# Shaping an antibody Fv against a JAB domain-containing protein

The target is a JAB domain-containing protein: MKIYFCENVLYSLLSYARDMHPREIFLLLRGKRFRDGFLIYEFLFPPLTTLGKGFVSFNPSMIPIDLTIIGSLHSHPSGILEPSVEDYSGMYGVIMVIIAYPYNGVDCIAVFDKDGRHVHFEVVESSKC

The starting Fv, numbered sequentially along each chain: VH: QVQLQESGPGLVKPSETLSLTCTVSGFSVSKYAWHWVRQAPGKGLEWLGVIEFLEEKDYNTPFTSRLTISVDTSKNQFSLKLSSVTAADTAVYYCAREEDLYLDHWGQGTLVTVSS VL: EIVLTQSPDFQSVTPKEKVTITCRASQSVGDILHWYQQKPDQSPKLLIKHASILASGIPSRFSGSGSGTDFTLTINSLEAEDAATYYCQQGGSSHSTFGQGTKLEIK

In silico complex, binder last:
């Protein structure tokens, strides 16, 4: 499986993670399907439950059925580009993307499949998006 | 609206190269995968090949040595070249757009006759 | 290579009848199997995508079913305009292939 990121989406995600640091972010990813993988062209803010303490959590049952949502992204303020066990229990779709401090380029991004394997990704110029 | 139009010579001599162009309007050629499909008179559809949006190519096995598919983003076109043609290559040639692994838009087709 | 075999090759049918066309793949294609209609002197038109989903603008008398290797296209009440050749196509392998076609004629 190959993953392609639209350049504008990728840099928007990095910028957002930097602005929110040290708070973790969690987003959903839209992808266009090709024969060998997906082109990620958009991100969405998932419906979150606010508990009245400034604390929020993701509830997958609140997401409408949308076949274009193919994965999730979250940030690691620690700088660690490896998933935790807890990360897999919250996985949505076919890929999990981790972005890590300092959020300054593609070296801060890793993609994983549902089996925990690294997935290669490429950045695609905006004219192809 | 997305529209596809095949163009090229209607008559090609044996042993020469068949060259066709598909002109795409209403959408960017660089954002999709594009297919060539042909149909000999009175026969079924035969898939020839595809060029993906990053210009990766895949050709039907009988054509791997003779077929070239390419894209020209500046003209919003993609093309087919089939070398060393014979009478067996006489067909209507269609270009088509791939969306989500199916062919959702087709050109009207152009007949190419291979005859001396 | 994945070979798609359609049945029947040809059928002469009466208007209002139910018509069933089958497509068998030599290997599993999951649900990545599509149906096209081609009327005389026209380009093919997408009817059914991903085995069972009607394409935009296609009448509800058309339906598709199946997964893996065995697929069916059904026309529940044939109309005269449905006289055409029908093709299945698999799009999920490295090489796409078409079935040999099924020609429907009106009696």
């Amino acid at each position: 499986m190959k993953i392609y990121f639209c350049e504008n989406v990728l840099y928007s995600l990095l910028s957002y993670a930097r602005d929110m640091h040290p708070r973790e972010i969690f987003l959903l990813l839209r992808g266009k399907r090709f024969r060998d993988g997906f082109l990620i062209y958009e991100f969405l803010f998932p419906p979150l439950t606010t508990l009245g303490k400034g604390f929020v959590s993701f509830n997958p049952s609140m997401i409408p059925i949308d076949l274009t949502i193919i994965g999730s992204l979250h940030s690691h303020p620690s700088g660690i580009l490896e998933p935790s066990v807890e990360d897999y229990s919250g996985m949505y779709g076919v890929i999990m993307v981790i972005i890590a401090y300092p959020y300054n380029g593609v070296d801060c991004i890793a993609v994983f499949d549902k089996d925990g394997r690294h997935v290669h990704f490429e950045v695609v110029e905006s004219s192809k998006c | 609206q997305v529209q596809l139009q095949e163009s090229g010579p209607g008559l090609v001599k044996p042993s020469e190269t068949l060259s066709l162009t598909c002109t795409v309007s209403g959408f960017s050629v660089s954002k999709y995968a594009w297919h060539w499909v042909r149909q000999a008179p009175g026969k079924g559809l035969e898939w020839l090949g595809v060029i993906e949006f990053l210009e990766e190519k895949d050709y039907n096995t009988p054509f791997t040595s003779r077929l070239t598919i390419s894209v020209d983003t500046s003209k919003n076109q993609f093309s087919l070249k089939l070398s060393s043609v014979t009478a067996a290559d006489t067909a209507v040639y269609y270009c088509a757009r791939e969306e989500d692994l199916y062919l959702d838009h087709w050109g009207q087709g152009t007949l190419v006759t291979v005859s001396s | 290579e994945i070979v798609l075999t359609q049945s029947p090759d040809f059928q002469s049918v009466t208007p209002k009848e139910k018509v069933t066309i089958t497509c068998r793949a030599s290997q599993s294609v999951g649900d990545i199997l599509h149906w096209y209609q081609q009327k005389p002197d026209q380009s093919p038109k997408l009817l059914i995508k991903h085995a069972s989903i009607l394409a935009s603008g296609i009448p509800s008398r058309f339906s598709g079913s199946g997964s893996g290797t065995d697929f069916t296209l059904t026309i529940n009440s044939l109309e005269a305009e449905d006289a055409a050749t029908y093709y299945c196509q698999q799009g999920g392998s490295s090489h796409s292939t078409f079935g040999q076609g099924t020609k429907l004629e009106i009696k």

Every structure and outcome here reflects how a prediction model sees the interface, and none is a laboratory measurement.

## Around CDR-H2 and CDR-H3

Problem: What happens when VH F53L replaces an aromatic ring in CDR-H2 with leucine?

Solution: The candidate is predicted to bind worse than the starting design, which remains our template. VH Phe53 rests against target Tyr4, Phe34 and Leu39, whereas the leucine version cannot be placed reliably. Leucine is also hydrophobic, so the ring's breadth and flat face probably matter.

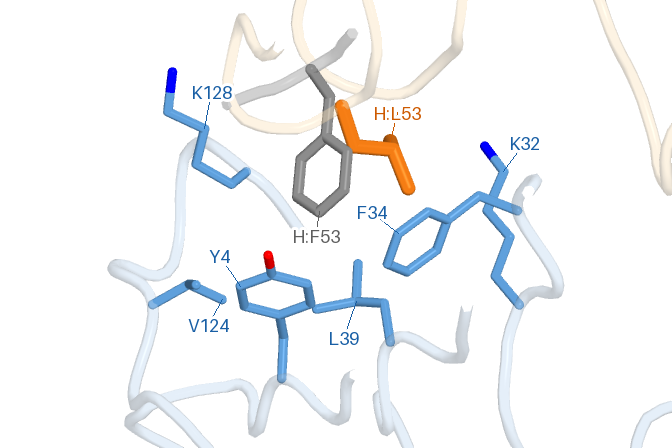
VH F53L, with the old side chain in gray, the new one in orange and target residues, including Tyr4, Phe34 and Leu39, in blue. Here and below, any dashes link polar atoms that lie close in one sampled model; the discussion ignores those that don't recur across predictions.

Problem: Next door, how does the positive charge of VH L54R fare?

Solution: It comes out behind in the prediction. VH Leu54 lies against target Tyr4, Val124 and Lys128; with arginine, the binding arrangement is uncertain. A charged group plausibly suits neither the nonpolar surface nor the neighbouring lysine.

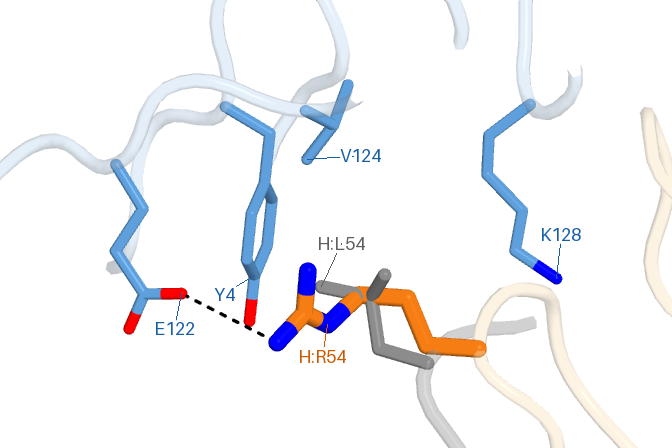
VH L54R beside target Tyr4, Glu122, Val124 and Lys128.

Problem: What does a ring do in CDR-H3, as in VH L101F?

Solution: Predicted binding is worse. The template's VH Leu101 nestles along target Arg33, Phe34 and Arg35, but phenylalanine yields no dependable picture of the complex. A rigid ring may fit this stretch less well than compact leucine.

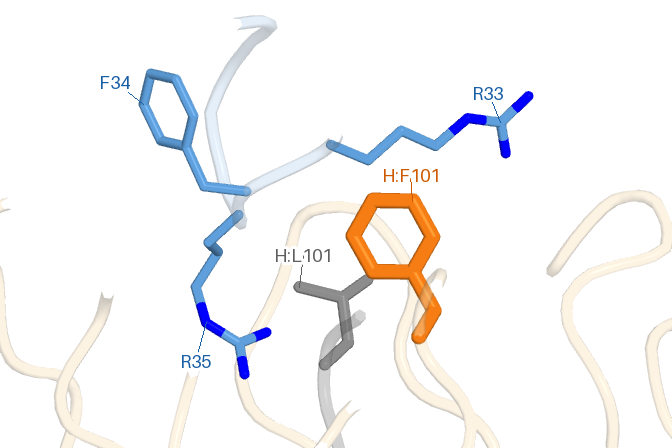
VH L101F with target Arg33, Phe34 and Arg35.

Problem: VH V50Y enlarges a residue at the start of CDR-H2. What follows?

Solution: This candidate falls behind the template in the prediction. VH Val50 only grazes target Arg35, and where the tyrosine would sit is unresolved. Its bulk might crowd nearby binder residues, though so faint a contact cannot explain the result.

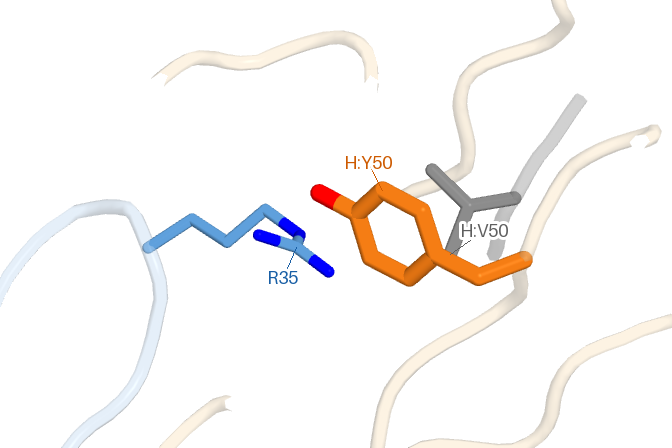
VH V50Y near target Arg35.

Problem: How does CDR-H3 respond to VH L101Y, which brings a ring tipped with a hydroxyl?

Solution: The candidate is predicted to bind far worse. No trustworthy arrangement replaces the fit of VH Leu101 against target Arg33 through Arg35. Both aromatic replacements trail leucine, suggesting a shape mismatch, and the hydroxyl may add the cost of burying a polar group.

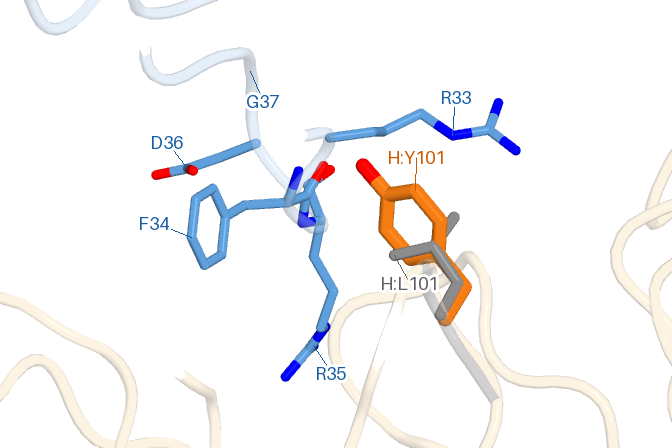
VH L101Y laid onto the template's pose, with target Arg33, Phe34, Arg35, Asp36 and Gly37.

Problem: What about a small, branched side chain in CDR-H2, through VH F53V?

Solution: The prediction puts it behind the template. Valine's contacts cannot be assigned, but it seems too short to span target Tyr4, Phe34 and Leu39 as VH Phe53 does. As with leucine here, being hydrophobic appears insufficient.

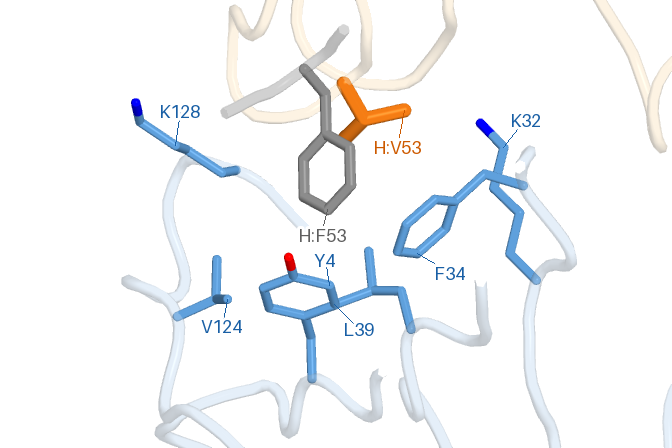
VH F53V among target Tyr4, Phe34, Leu39 and Val124.

Problem: Suppose VH L101Q in CDR-H3 comes together with VL H50E in CDR-L2. Where does the pair land?

Solution: It lands far behind in the prediction. In the template, VH Leu101 covers target Arg33 through Arg35 while VL His50 just brushes Arg33; the candidate has no convincing placement. Glutamate could in principle attract that arginine, while glutamine gives up nonpolar surface. Neither change is tested alone, so neither can take the blame.

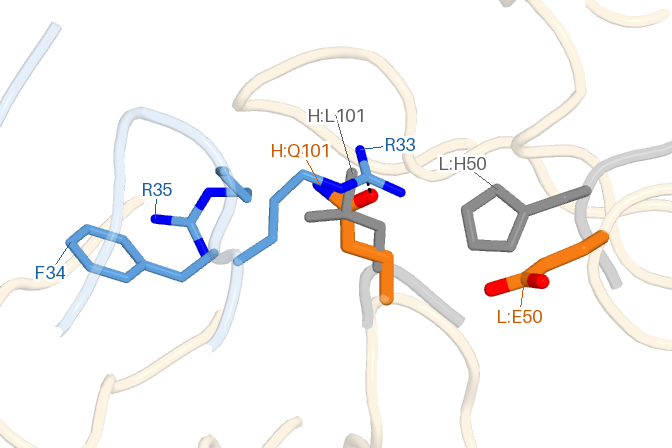
VH L101Q and VL H50E with target Arg33, Phe34 and Arg35.

## CDR-H1 and the neighbouring CDR-H2

Problem: In CDR-H1, VH K31I trades a flexible, charged residue for a branched hydrophobe. What is the effect?

Solution: The candidate is predicted to bind worse. VH Lys31 makes a backbone hydrogen bond to target Lys32 and leans on Cys129, while the isoleucine version's position is unclear. Isoleucine branches right beside the main chain, which may hinder the close approach that this bond requires.

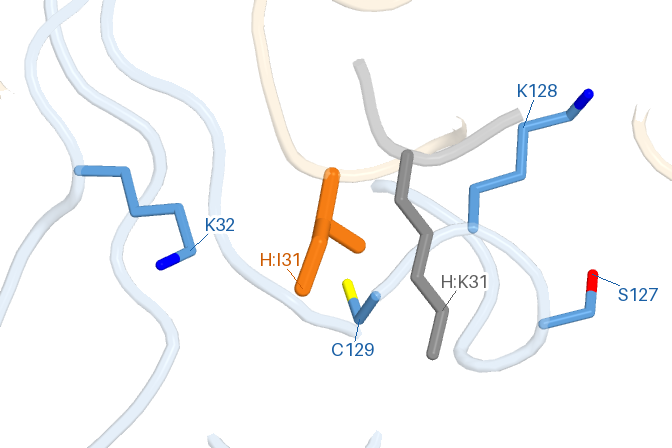
VH K31I beside target Lys32, Ser127, Lys128 and Cys129.

Problem: One step along CDR-H1, what does VH Y32I do?

Solution: It comes out behind in the prediction, so the starting design is still the template. VH Tyr32 has only a glancing contact with target Lys32, and the candidate offers no reliable contacts for comparison. The ring may help support the loop, but the contacts leave the cause open.

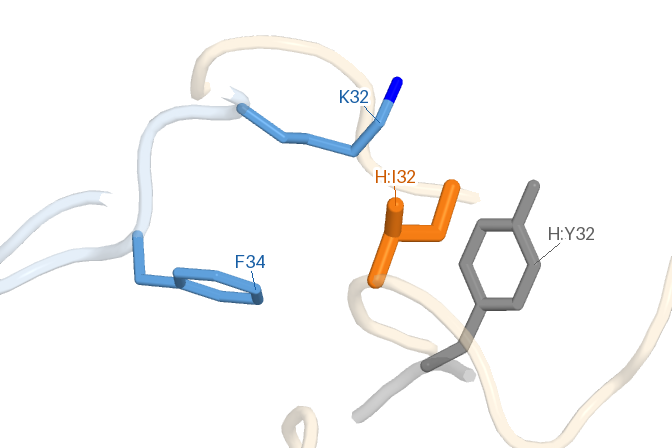
VH Y32I with target Lys32 and Phe34.

Problem: VH E52D keeps a negative charge in CDR-H2 on a side chain one carbon shorter. How does it compare?

Solution: Binding is expected to be worse. VH Glu52 forms a salt bridge with target Arg35, whereas the aspartate version settles into no clear orientation. Since the charge is unchanged, reach is a likely factor.

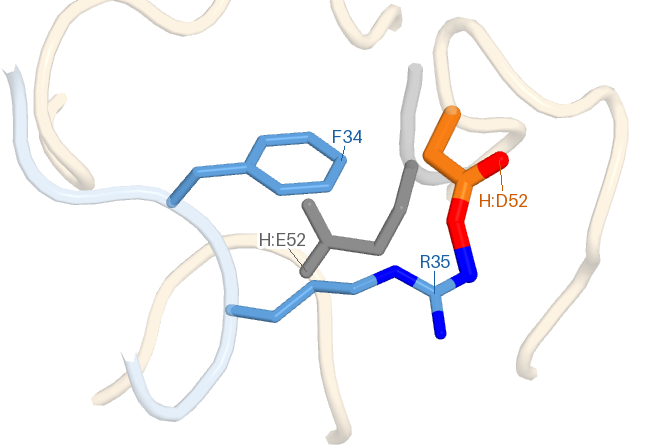
VH E52D near target Phe34 and Arg35.

Problem: What if VH K31G removes a CDR-H1 side chain altogether?

Solution: The candidate is predicted to bind better and becomes the template. VH Gly31 gives up the lysine's contact with target Cys129, keeps the backbone hydrogen bond to Lys32 and adds one between its own main chain and that of Lys128. Elsewhere, VH Ser30 now meets target Lys128 and VH Ala33 meets Phe34, although the salt bridge from VH Glu56 to target Lys2 disappears. Glycine's small size and flexibility probably let the loop lie closer, bringing its neighbours into play.

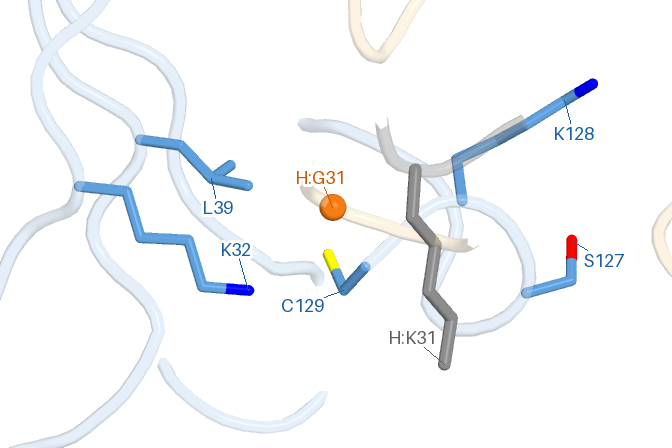
VH K31G with target Lys32, Leu39, Ser127, Lys128 and Cys129.

Problem: On this new template, how does VH G31V perform?

Solution: The prediction places it far behind. VH Gly31 hydrogen-bonds through the backbone to target Lys32 and Lys128, and with valine no credible complex emerges. Valine, like isoleucine, branches at its first side-chain carbon, so both results suggest there is little room beside this main chain.

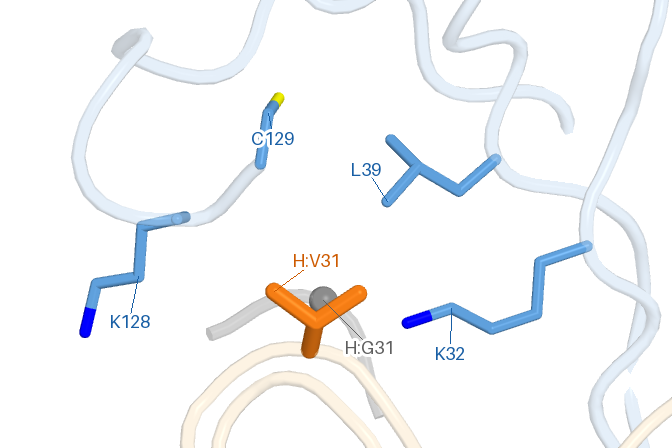
VH G31V beside target Lys32, Leu39, Lys128 and Cys129.

Problem: With VH Gly31 in place, what does VH F53L do in CDR-H2?

Solution: It is again predicted to bind worse. VH Phe53 now touches target Val124 as well as Tyr4, Phe34 and Leu39, while leucine's placement remains doubtful. The preference holds in both backgrounds, supporting the idea that this patch needs a broad ring.

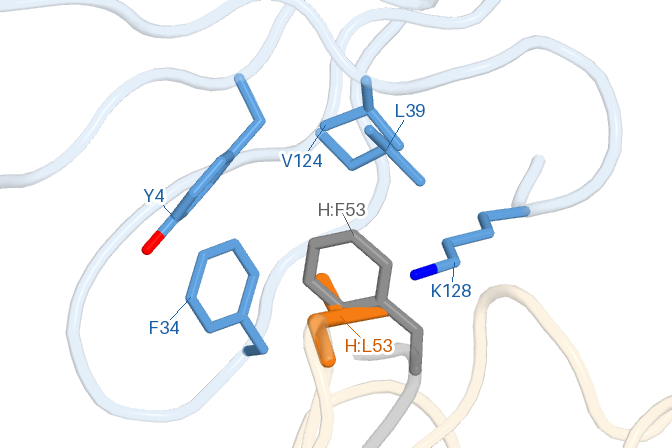
VH F53L among target Tyr4, Phe34, Leu39, Val124 and Lys128.

## CDR-H2 and CDR-L3

Problem: What comes of exchanging an acid for an aromatic residue in CDR-H2, with VH E52Y?

Solution: This candidate comes out ahead in the prediction and takes over as the template. The salt bridge from VH Glu52 to target Arg35 is gone, but Tyr52 lies against both Phe34 and Arg35 and hydrogen-bonds to the arginine. The added packing seems to outweigh the lost charge pair. Together with the aspartate result, this suggests that reach and contact surface count for more here than negative charge.

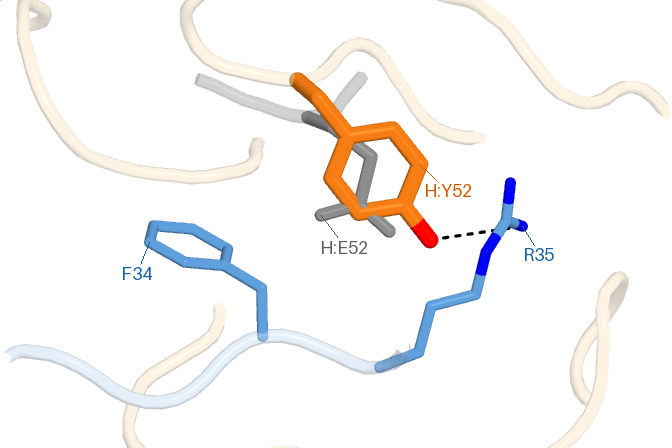
VH E52Y with target Phe34 and Arg35.

Problem: VH D58E lengthens an acid in CDR-H2, while VL H95P puts proline into CDR-L3. How do they fare together?

Solution: The pair is predicted to bind better, and both changes are carried forward. VH Glu58 keeps the salt bridge that Asp58 makes with target Arg35, and neither histidine nor proline at VL position 95 touches the target consistently. Meanwhile, VH Tyr52 loses its hydrogen bond and packing with Arg35. The longer acid might meet the arginine more comfortably, or proline might stiffen its loop, but the contacts do not explain the gain and neither change can be credited alone.

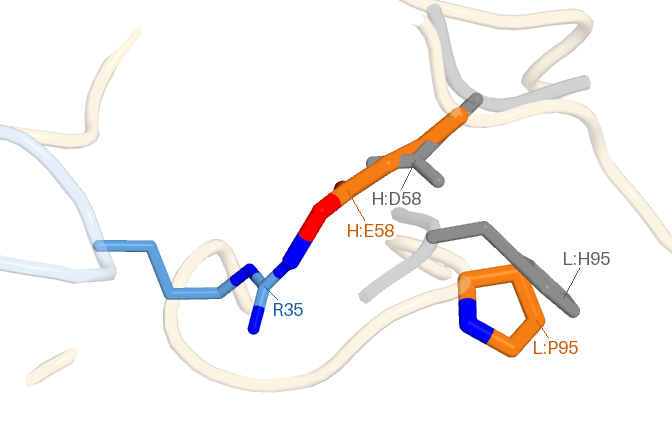
VH D58E and VL H95P with target Arg35.

## The whole interface

The best design overall carries VH K31G, E52Y and D58E with VL H95P. It is predicted to bind far better than the start, and its interface is modelled with confidence.

Its sequence is: VH: QVQLQESGPGLVKPSETLSLTCTVSGFSVSGYAWHWVRQAPGKGLEWLGVIYFLEEKEYNTPFTSRLTISVDTSKNQFSLKLSSVTAADTAVYYCAREEDLYLDHWGQGTLVTVSS VL: EIVLTQSPDFQSVTPKEKVTITCRASQSVGDILHWYQQKPDQSPKLLIKHASILASGIPSRFSGSGSGTDFTLTINSLEAEDAATYYCQQGGSSPSTFGQGTKLEIK

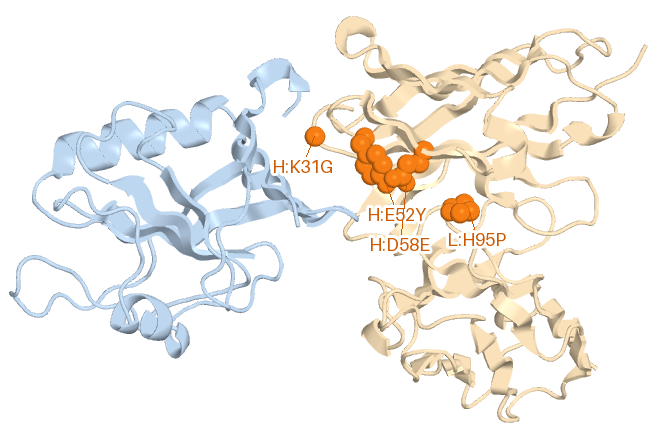
The whole final complex, with the target in pale blue, the binder in pale orange and side chains that differ from the start as orange spheres.

What does this target want from a binder? The predictions favor closely fitted hydrophobic side chains, supplied by VH. Phe53 spreads its ring over target Tyr4, Phe34, Leu39 and Val124, all strand residues, and VH Leu54 joins it on Tyr4 and Val124. VH Leu101 follows target Arg33 through Arg35, while VH Ala33 and the aromatic Tyr52 also gather around target Phe34.

In CDR-H1, they favor glycine at VH position 31, with backbone hydrogen bonds to target Lys32 and Lys128. Beside it, VH Tyr32 rests on target Lys32, and VH Ser30 hydrogen-bonds to the backbone of target Ser127 while touching Lys128 and Cys129. An acid at VH position 58 pairs with target Arg35, with glutamate favored in the company of VL Pro95. VH Glu56 sits near the like-charged target Asp36, a possible repulsion that no candidate tests.

Within VH, the predictions argue against isoleucine or valine at 31, smaller aliphatic residues in place of the rings at 32 and 53, tyrosine at 50, a shorter acid at 52, arginine at 54 and aromatic rings at 101. They also disfavor VH Gln101 combined with VL Glu50.